# Reading a designed minibinder one mutation at a time: the DUF952 domain-containing protein

The target is a DUF952 domain-containing protein from Actinomycetes, and the binder is a small three-helix protein.

Target sequence: MIYHLAEPADWEQAHDSGAYDSSTRGIRLEQQGFIHACKDHDQLKRVAQTIYADKPQLLLLTMDEEKLEAAGLEVRYEPGDSRDPNSEVFPHIYGGAIPLDLIECERYQA

Starting binder sequence: SERERREILRELKRLLRVISALREAAPYEDPDEVLEALEEIRRRVERLKRRVGDKYPELSIFLGYLNNVIDVFRREYVDNR

Predicted structure:
């Protein structure tokens, strides 16, 4: 399982289009080239506490890597800072927007 | 120190707001001034990265995010202008 923090507005927008296409706060899939994710709850908490520290309402999206791969998406584990090859490694989801039936959504409880 | 960590986090949040304001203003500004402002922000991120070092590893995540925000902004701005 890999995880993603979503803002409610981006999740609502995904329902209109049928697939989720936000990468990180303020960055779309088409801008970044992949959707950023977290490998575990510890990584997720650190992202929530820093990048999203000022956001009171977040959604936790949970995805199965094997199901993503079966649908034609690719999960790559890459440095989170493209300018620092020694930075912490995060799963990045390539291949397009994620169909909603591959995503389990719930309220994020910090 | 906890004071230094809070100071750096506050500055990172300020830089994110500055980038957002620059993105909104960019269609109405001189392109050379927009790119120079972006480069100044990048230099501030690099200075903060040196201050963070390995002392505040959670702040390194925010620094990486800001680098991504800056890179995306620059690429779109250059590609669309």
């Amino acid at each position: 399982m890999i995880y993603h923090l979503a803002e409610p507005a981006d999740w609502e927008q995904a329902h209109d289009s049928g697939a989720y296409d936000s990468s990180t706060r303020g960055i779309r899939l088409e801008q970044q080239g992949f959707i950023h994710a977290c490998k575990d709850h510890d990584q997720l908490k650190r992202v929530a506490q820093t990048i999203y520290a000022d956001k009171p309402q977040l959604l936790l999206l949970t995805m199965d890597e094997e199901k993503l791969e079966a649908a034609g998406l690719e999960v790559r584990y890459e440095p989170g800072d493209s300018r620092d090859p020694n930075s912490e490694v995060f799963p990045h989801i390539y291949g397009g927007a994620i169909p909603l039936d591959l995503i389990e959504c719930e309220r994020y409880q910090a | 120190s906890e004071r230094e960590r809070r100071e750096i986090l506050r500055e990172l949040k300020r830089l994110l707001r500055v980038i957002s304001a620059l993105r909104e203003a960019a269609p109405y500004e001189d392109p050379d001034e927009v790119l120079e402002a972006l480069e100044e922000i990048r230099r501030r991120v690099e200075r903060l990265k040196r201050r963070v070092g390995d002392k505040y590893p959670e702040l390194s995540i925010f620094l990486g995010y800001l680098n991504n925000v800056i890179d995306v902004f620059r690429r779109e701005y250059v590609d669309n202008r």

Every structure and every verdict on binding below comes from computation; nothing here has been measured at the bench.

1. The first mutant carries Y65E and V72Y, both in helix 3 of the binder. It is predicted to lose a great deal of affinity for the target, so the parent sequence stays as it was. In the parent, binder Tyr65 lies against target Thr24, Arg25 and Ile51, and its side chain hydrogen-bonds to the backbone of Arg25. Glu65 instead reaches Gln32 and His36, while Tyr72 spreads from Gln31 to Gln32 and Gly33, and the whole pose shifts. Swapping an aromatic ring for a smaller, charged side chain probably contributes, but the two mutations are not separated.

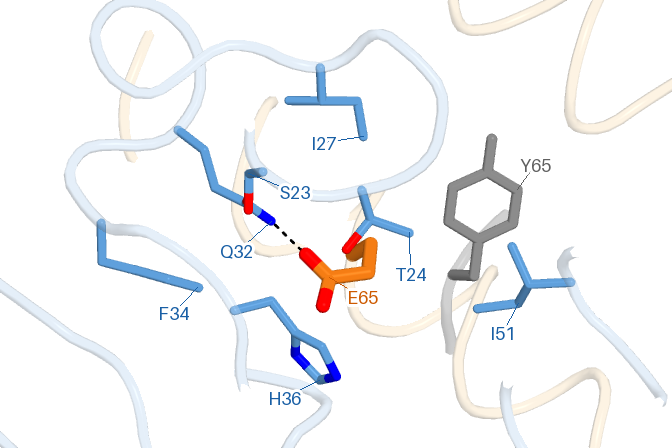
Close-up of Y65E, with the old side chain in gray, the new one in orange, and target residues including Thr24, Gln32, His36 and Ile51 in blue. Each close-up shows one of several predicted models, with close polar atoms joined by dashes; the text follows the consensus of the predictions, so the two can differ.

2. The next mutant combines Y65F and D71N, again in helix 3. It behaves as a compromised binder in the prediction, and the parent sequence is kept. Phe65 still rests on target Thr24, Arg25 and Ile51, but without a hydroxyl it loses the hydrogen bond to the backbone of Arg25. At position 71, a salt bridge with target Arg83 gives way to a hydrogen bond with Ser82. The likely cost is polar: one or both of these lost interactions may matter, and this pair cannot say which.

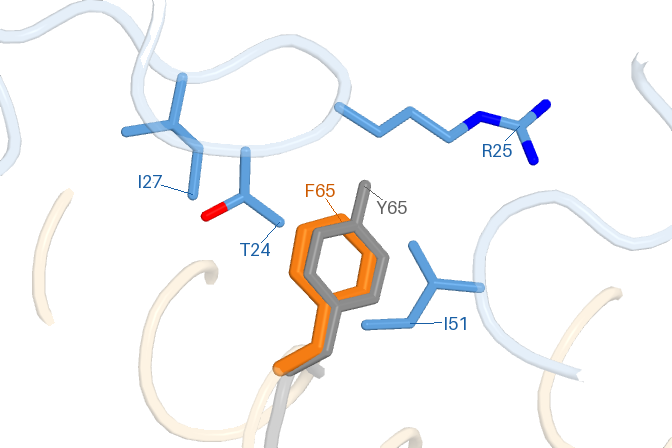
Close-up of Y65F, with target residues Thr24, Arg25, Ile27 and Ile51.

3. This mutant pairs E11L in helix 1 with E46R in helix 2. Its engagement of the target is predicted to improve on the parent sequence, and both mutations are carried forward. Neither position has a steady contact with the target, before or after. The one recorded change is a loss: binder Asn68 no longer hydrogen-bonds to the backbone of target Gly80. The contacts therefore don't explain the gain. Both mutations remove a negative charge, but whether that is the cause remains open.

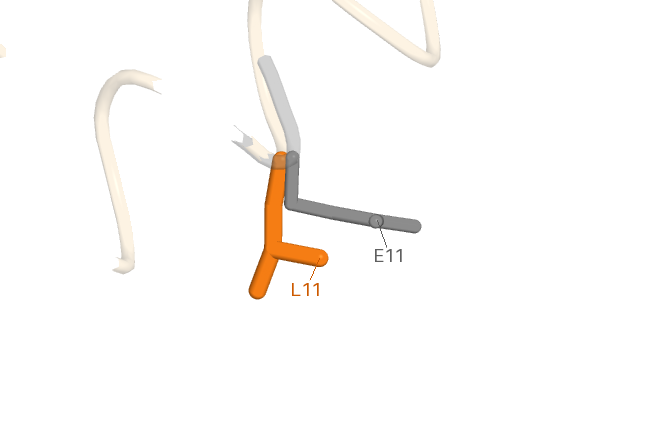
Close-up of E11L, where no target residue is close enough to be drawn.

4. Here Y28H, in a loop, joins N68S in helix 3. When this mutant is modelled, predicted binding is essentially unaffected, and the parent sequence stays. Residue 28 has no steady contact with the target as either tyrosine or histidine. Asn68 sits at the margin of target Ile27, Gln32, Gly80 and Ser82; the shorter Ser68 keeps only slight contact with Ile27 and Gln32. Contacts this marginal probably contribute little, which would fit the flat result.

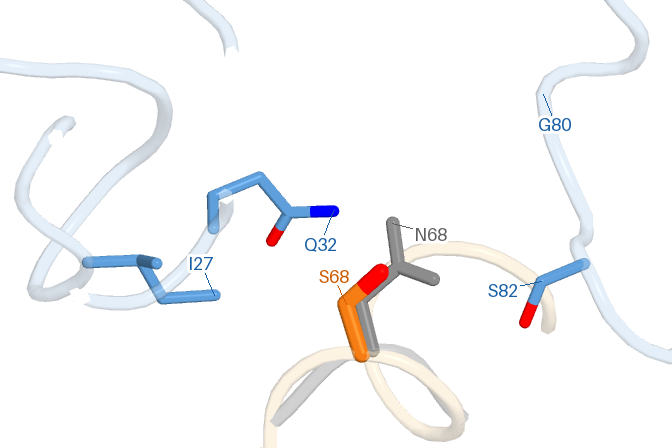
Close-up of N68S, with target residues Ile27, Gln32, Gly80 and Ser82.

5. The next pair is E2R in helix 1 and P57E in helix 3. With both in place, the binder is expected to outbind the parent sequence, so both are kept. The mutated residues themselves offer no obvious reason: Arg2 has no steady contact, and Glu57 sits near target Glu88, a pairing of like charges. Elsewhere, binder Lys13 now contacts target Ala53 and Asp54, and Leu16 reaches Ile51, while Lys49 loses its salt bridge with Asp81 but keeps one with Asp84. The new contacts in helix 1 may help, though how the mutations would produce them is unclear.

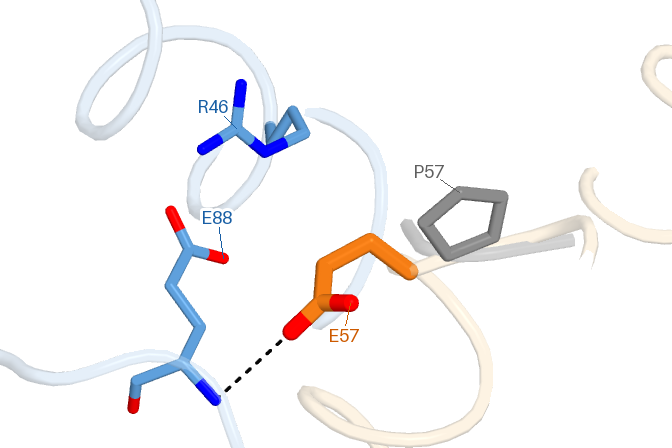
Close-up of P57E, with target residues Arg46 and Glu88.

6. This mutant changes helix 1 twice, with L16K and R23E. It is predicted to lose affinity for the target by a wide margin, and the parent sequence is retained. Leu16 had been resting on target Ile51; Lys16 lies against Arg25 instead, positive beside positive. Arg23 had hydrogen-bonded to the backbone of target Arg25 and Gly26, and Glu23 makes no steady contact. Trading a greasy contact for a like-charge one is a plausible part of the loss, but R23E may share the blame.

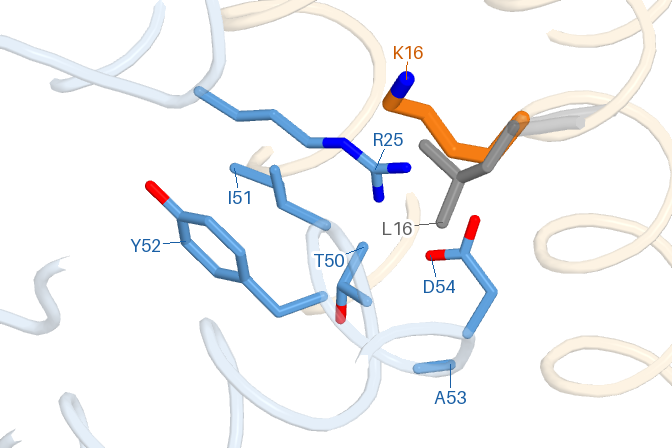
Close-up of L16K, with target residues Arg25, Thr50, Ile51, Tyr52, Ala53 and Asp54.

7. Two positions in helix 2 change together: R42N and K49R. This mutant behaves as a weaker binder in the prediction, and the parent sequence stands. Arg42 sits near target Arg83, a like-charge pairing, and Asn42 replaces it with a hydrogen bond to the same residue. That looks like an improvement on paper. However, Arg49 loses the salt bridge that Lys49 makes with target Asp84, and Lys13 lets go of Ala53 and Asp54. Those losses may outweigh the gain at position 42, although the pair leaves the cause unresolved.

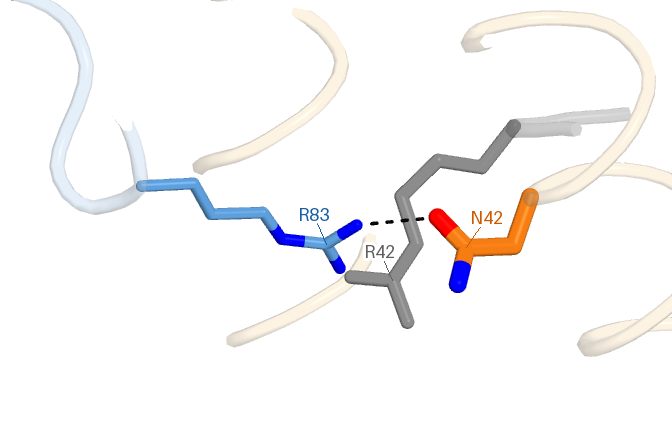
Close-up of R42N, with the old binder laid onto the new pose and target residue Arg83 shown.

8. Position 42 changes again, now as R42W, alongside S60N in helix 3. Predicted engagement of the target is reduced relative to the parent sequence, which is kept. Trp42 only grazes target Arg83, and residue 60 makes the same marginal contact with Asp81 as serine or asparagine. Lys49 also loses its salt bridge with target Asp84. The large ring seems to find little to rest on here, so its bulk probably brings no compensating contact.

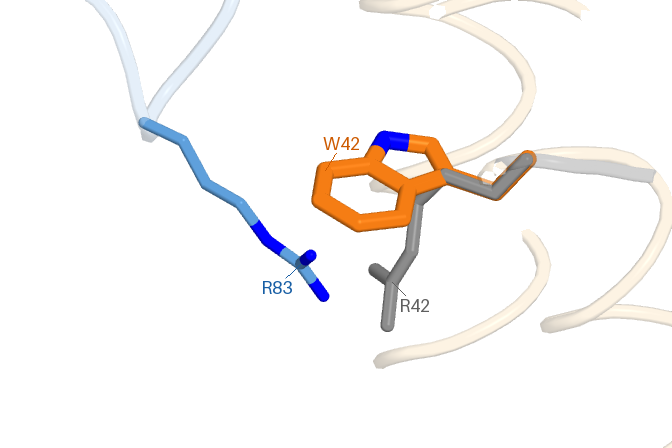
Close-up of R42W, with target residue Arg83.

9. This mutant combines L16F in helix 1 with D71N in helix 3. When it is modelled, the complex is predicted to be destabilized, and the parent sequence remains. Phe16 keeps target Ile51 and adds contact with Arg25, so the larger ring does not lack for neighbors. Against that, Asn71 gives up the salt bridge with target Arg83, and binder Ser20 loses a hydrogen bond to Arg25. The lost polar contacts are a reasonable suspect, but the effect of Phe16 is not isolated.

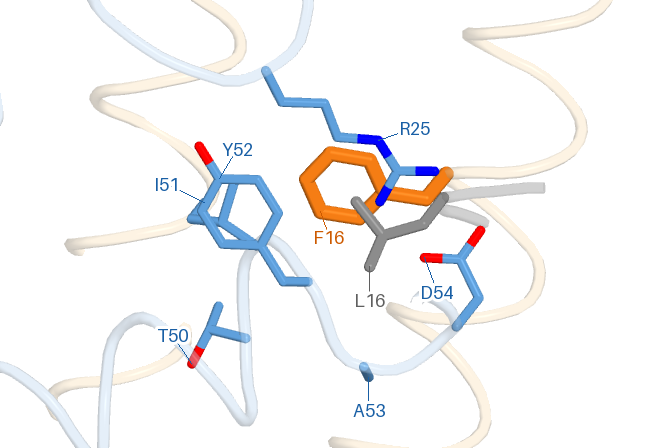
Close-up of L16F, with target residues Arg25, Thr50, Ile51, Tyr52, Ala53 and Asp54.

10. D71N returns, this time with R42Y in helix 2. With these mutations the binder is expected to track the parent sequence closely, and neither is adopted. Tyr42 lies against target Asp81 and Arg83 and hydrogen-bonds to Asp81, replacing a like-charge approach to Arg83. Asn71 again gives up its salt bridge with Arg83, but binder Glu39 forms one with that same residue. The new polar contacts may offset the old one, which would explain why D71N is tolerated in this company.

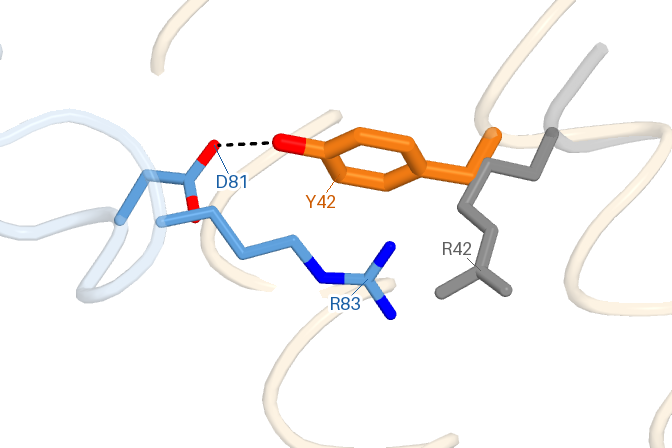
Close-up of R42Y, with target residues Asp81 and Arg83.

11. Next come V18E and E24D, both in helix 1. This mutant is predicted to keep the affinity of the parent sequence, which carries on unchanged. Neither residue has a steady contact with the target in either form, and no other contact is seen to change. The simplest inference is that both side chains lie away from the interface, where a new charge or a slightly shorter acid makes little difference to binding.

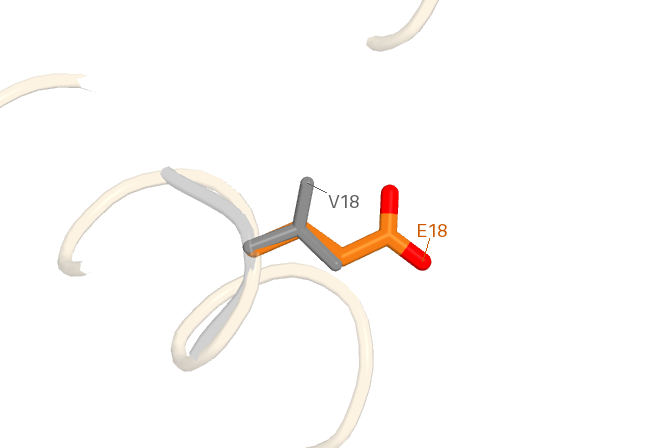
Close-up of V18E, where no target residue is close enough to be drawn.

12. This mutant brings together R23T in helix 1 and I61Y in helix 3. It behaves as a binder equivalent to the parent sequence in the prediction, and the parent is retained. Thr23 loses the hydrogen bonds to the backbone of target Arg25 and Gly26. Tyr61 keeps Ile61's contacts with target Arg46, Thr50 and Phe90, and adds Val47 and Glu88, including a hydrogen bond to Glu88. Binder Lys49 also loses its salt bridge with Asp84. The larger, partly polar tyrosine may be paying for what is lost elsewhere.

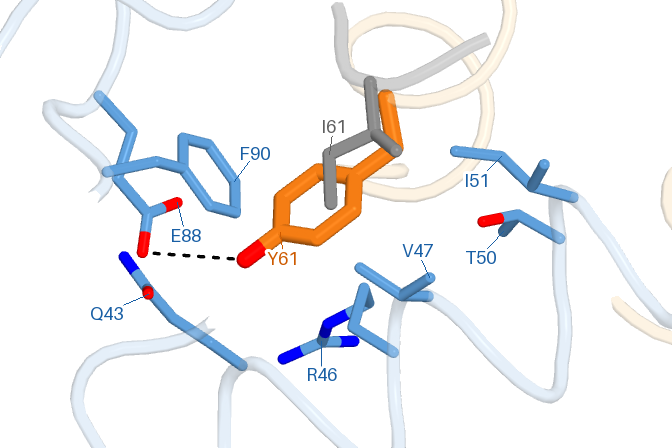
Close-up of I61Y, with target residues Gln43, Arg46, Val47, Thr50, Ile51, Glu88 and Phe90.

13. Here S20W in helix 1 is paired with E57H in helix 3. Predicted engagement is comparable to that of the parent sequence, so no change is carried forward. Ser20 hydrogen-bonds to target Arg25; Trp20 lies against that residue without the hydrogen bond. His57 rests on target Glu88, where Glu57 had placed one negative charge near another. A lost hydrogen bond and a relieved like-charge contact could roughly cancel, though the pair does not prove it.

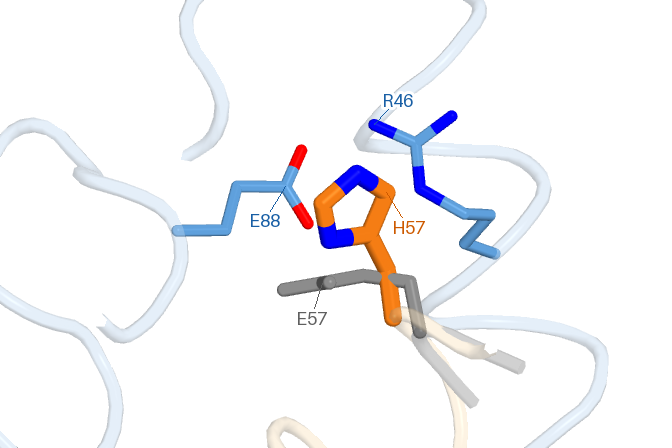
Close-up of E57H, with target residues Arg46 and Glu88.

14. Two nearby positions in helix 1 change: R17P and S20D. When this mutant is modelled, the complex is predicted to be stabilized, and both mutations join the parent sequence. Asp20 replaces Ser20's hydrogen bond to target Arg25 with a salt bridge, though it also sits near the like-charged Asp54. Pro17 makes only slight contact with Arg25 and Asp54, and the neighboring Leu16 gains contact with both. The opposite charge facing Arg25 is the most natural explanation, but the contribution of R17P remains unknown.

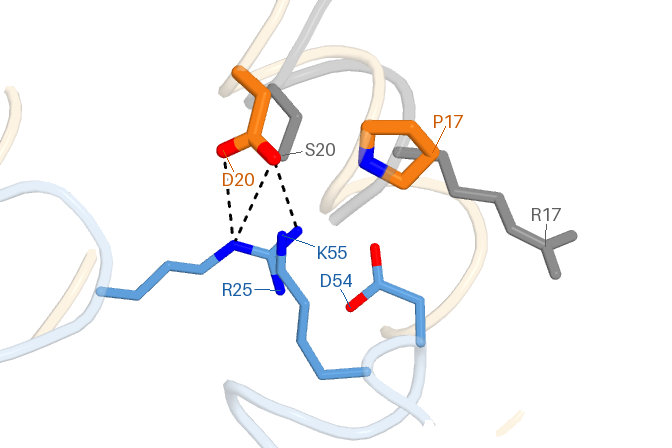
Close-up of S20D and R17P, with target residues Arg25, Asp54 and Lys55.

15. This mutant carries L12F in helix 1 and E39R in helix 2. With both included, the binder is expected to perform about as well as the parent sequence, which is kept. Phe12 reaches target Thr50, which Leu12 does not steadily touch, and binder Arg5 gains a hydrogen bond to Gln49. Meanwhile Leu16 loses its contact with Asp54, and Arg39 touches nothing steadily. The extra aromatic contact appears to be worth little, or to be balanced by changes elsewhere.

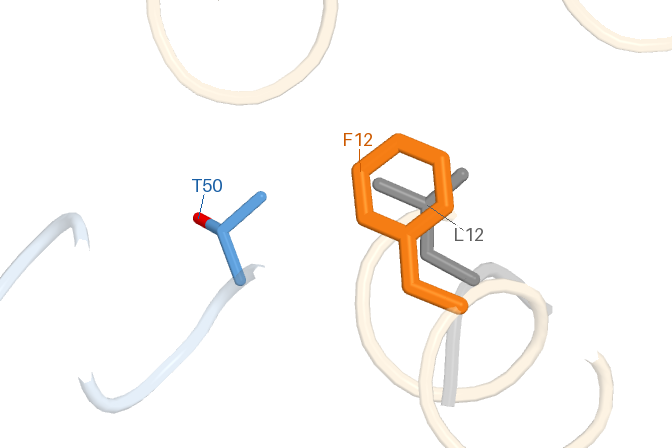
Close-up of L12F, with target residue Thr50.

16. R23M in helix 1 now appears with L48K in helix 2. The mutant is predicted to hold the same affinity as the parent sequence, and the parent does not change. Met23 gives up Arg23's hydrogen bonds to the backbone of target Arg25 and Gly26, with no steady contact in return. Residue 48 has no steady contact in either form. As with R23T, losing those hydrogen bonds brings no predicted penalty, so they probably add little in this setting.

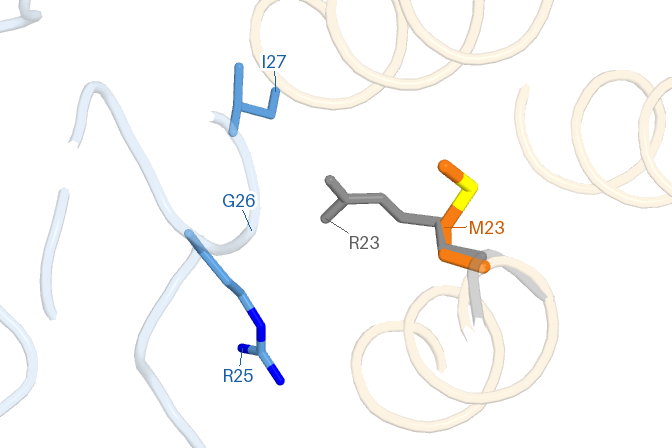
Close-up of R23M, with target residues Arg25, Gly26 and Ile27.

17. The next mutant has R14E in helix 1 and D32E in helix 2. It behaves in the prediction as an equal of the parent sequence, which is retained. Neither side chain steadily touches the target before or after, even though R14E reverses a charge. Binder Ile61 gains a contact with target Val47, without visible benefit. Distance from the interface is the likely reason both mutations are tolerated.

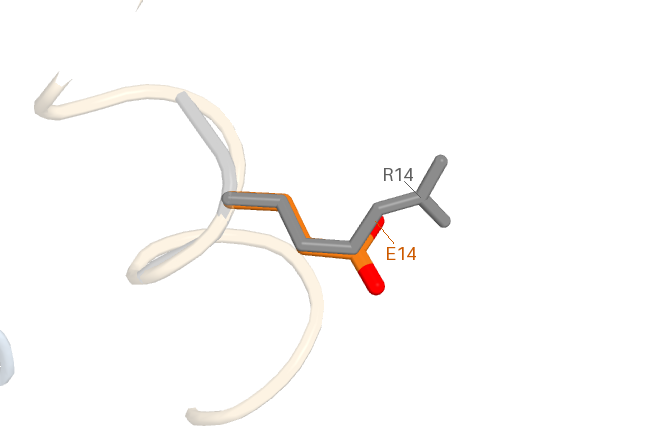
Close-up of R14E, where no target residue is close enough to be drawn.

18. This mutant trims two side chains, with L16V in helix 1 and L63A in helix 3. Predicted engagement of the target matches that of the parent sequence, and neither mutation is adopted. Val16 keeps Leu16's contacts with target Arg25 and Asp54 but no longer reaches Ile51. Residue 63 has only a marginal contact with Asp81 in either form. Binder Leu12 gains Thr50, which may make up for the shorter side chain at position 16.

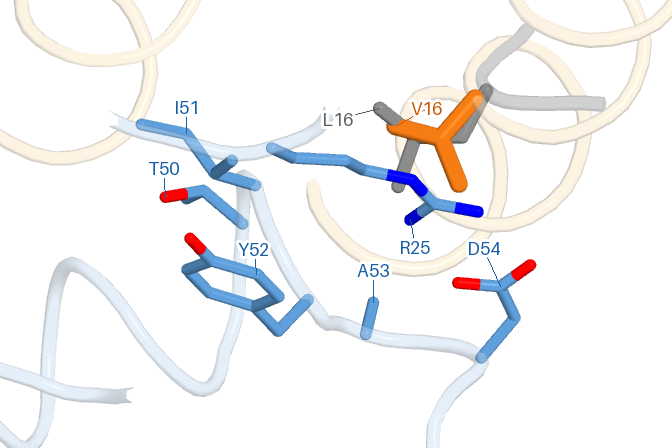
Close-up of L16V, with target residues Arg25, Thr50, Ile51, Tyr52, Ala53 and Asp54.

The best design is therefore the parent sequence that emerged with R17P and S20D. It also carries E11L, E46R, E2R and P57E, and is predicted to bind far better than the starting sequence.

Final binder sequence: SRRERREILRLLKRLLPVIDALREAAPYEDPDEVLEALEEIRRRVRRLKRRVGDKYEELSIFLGYLNNVIDVFRREYVDNR

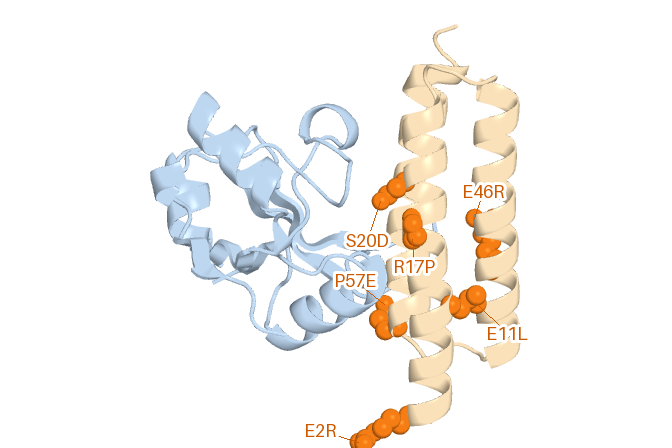
The whole final complex, with the target in pale blue, the binder in pale orange, and the side chains that differ from the start as orange spheres.

What does this target want from a binder? The predictions favor a mixed surface, greasy in some places and charged in others. At position 65, they favor tyrosine, which combines a ring against target Arg25 and Ile51 with a hydrogen bond to the backbone of Arg25. Both replacements tried there came with losses, though always alongside a second mutation.

Position 16 suits an uncharged aliphatic side chain near Arg25 and Ile51. Leucine and valine both serve, lysine appears in a much weaker mutant, and phenylalanine remains in doubt because it came with D71N. Position 20 favors an acid facing Arg25, with the caveat that S20D arrived with R17P. Position 61 accepts either isoleucine or tyrosine against Arg46 and Phe90.

Around target Arg83, an acid at position 71 makes sense, although its loss is tolerated when R42Y is present. Position 42 is better left as arginine or changed to tyrosine than to asparagine or tryptophan, as far as these paired mutations can show. Lys49 offers a positive charge to Asp84, but that salt bridge is not always needed. At position 23, the backbone hydrogen bonds look dispensable, since threonine and methionine both hold level.

The main things to avoid are a positive charge at position 16 beside Arg25 and the loss of tyrosine at position 65. A last caution comes from E11L, E46R, E2R and P57E: they accompany predicted gains that their own contacts do not explain, so they are useful leads rather than rules.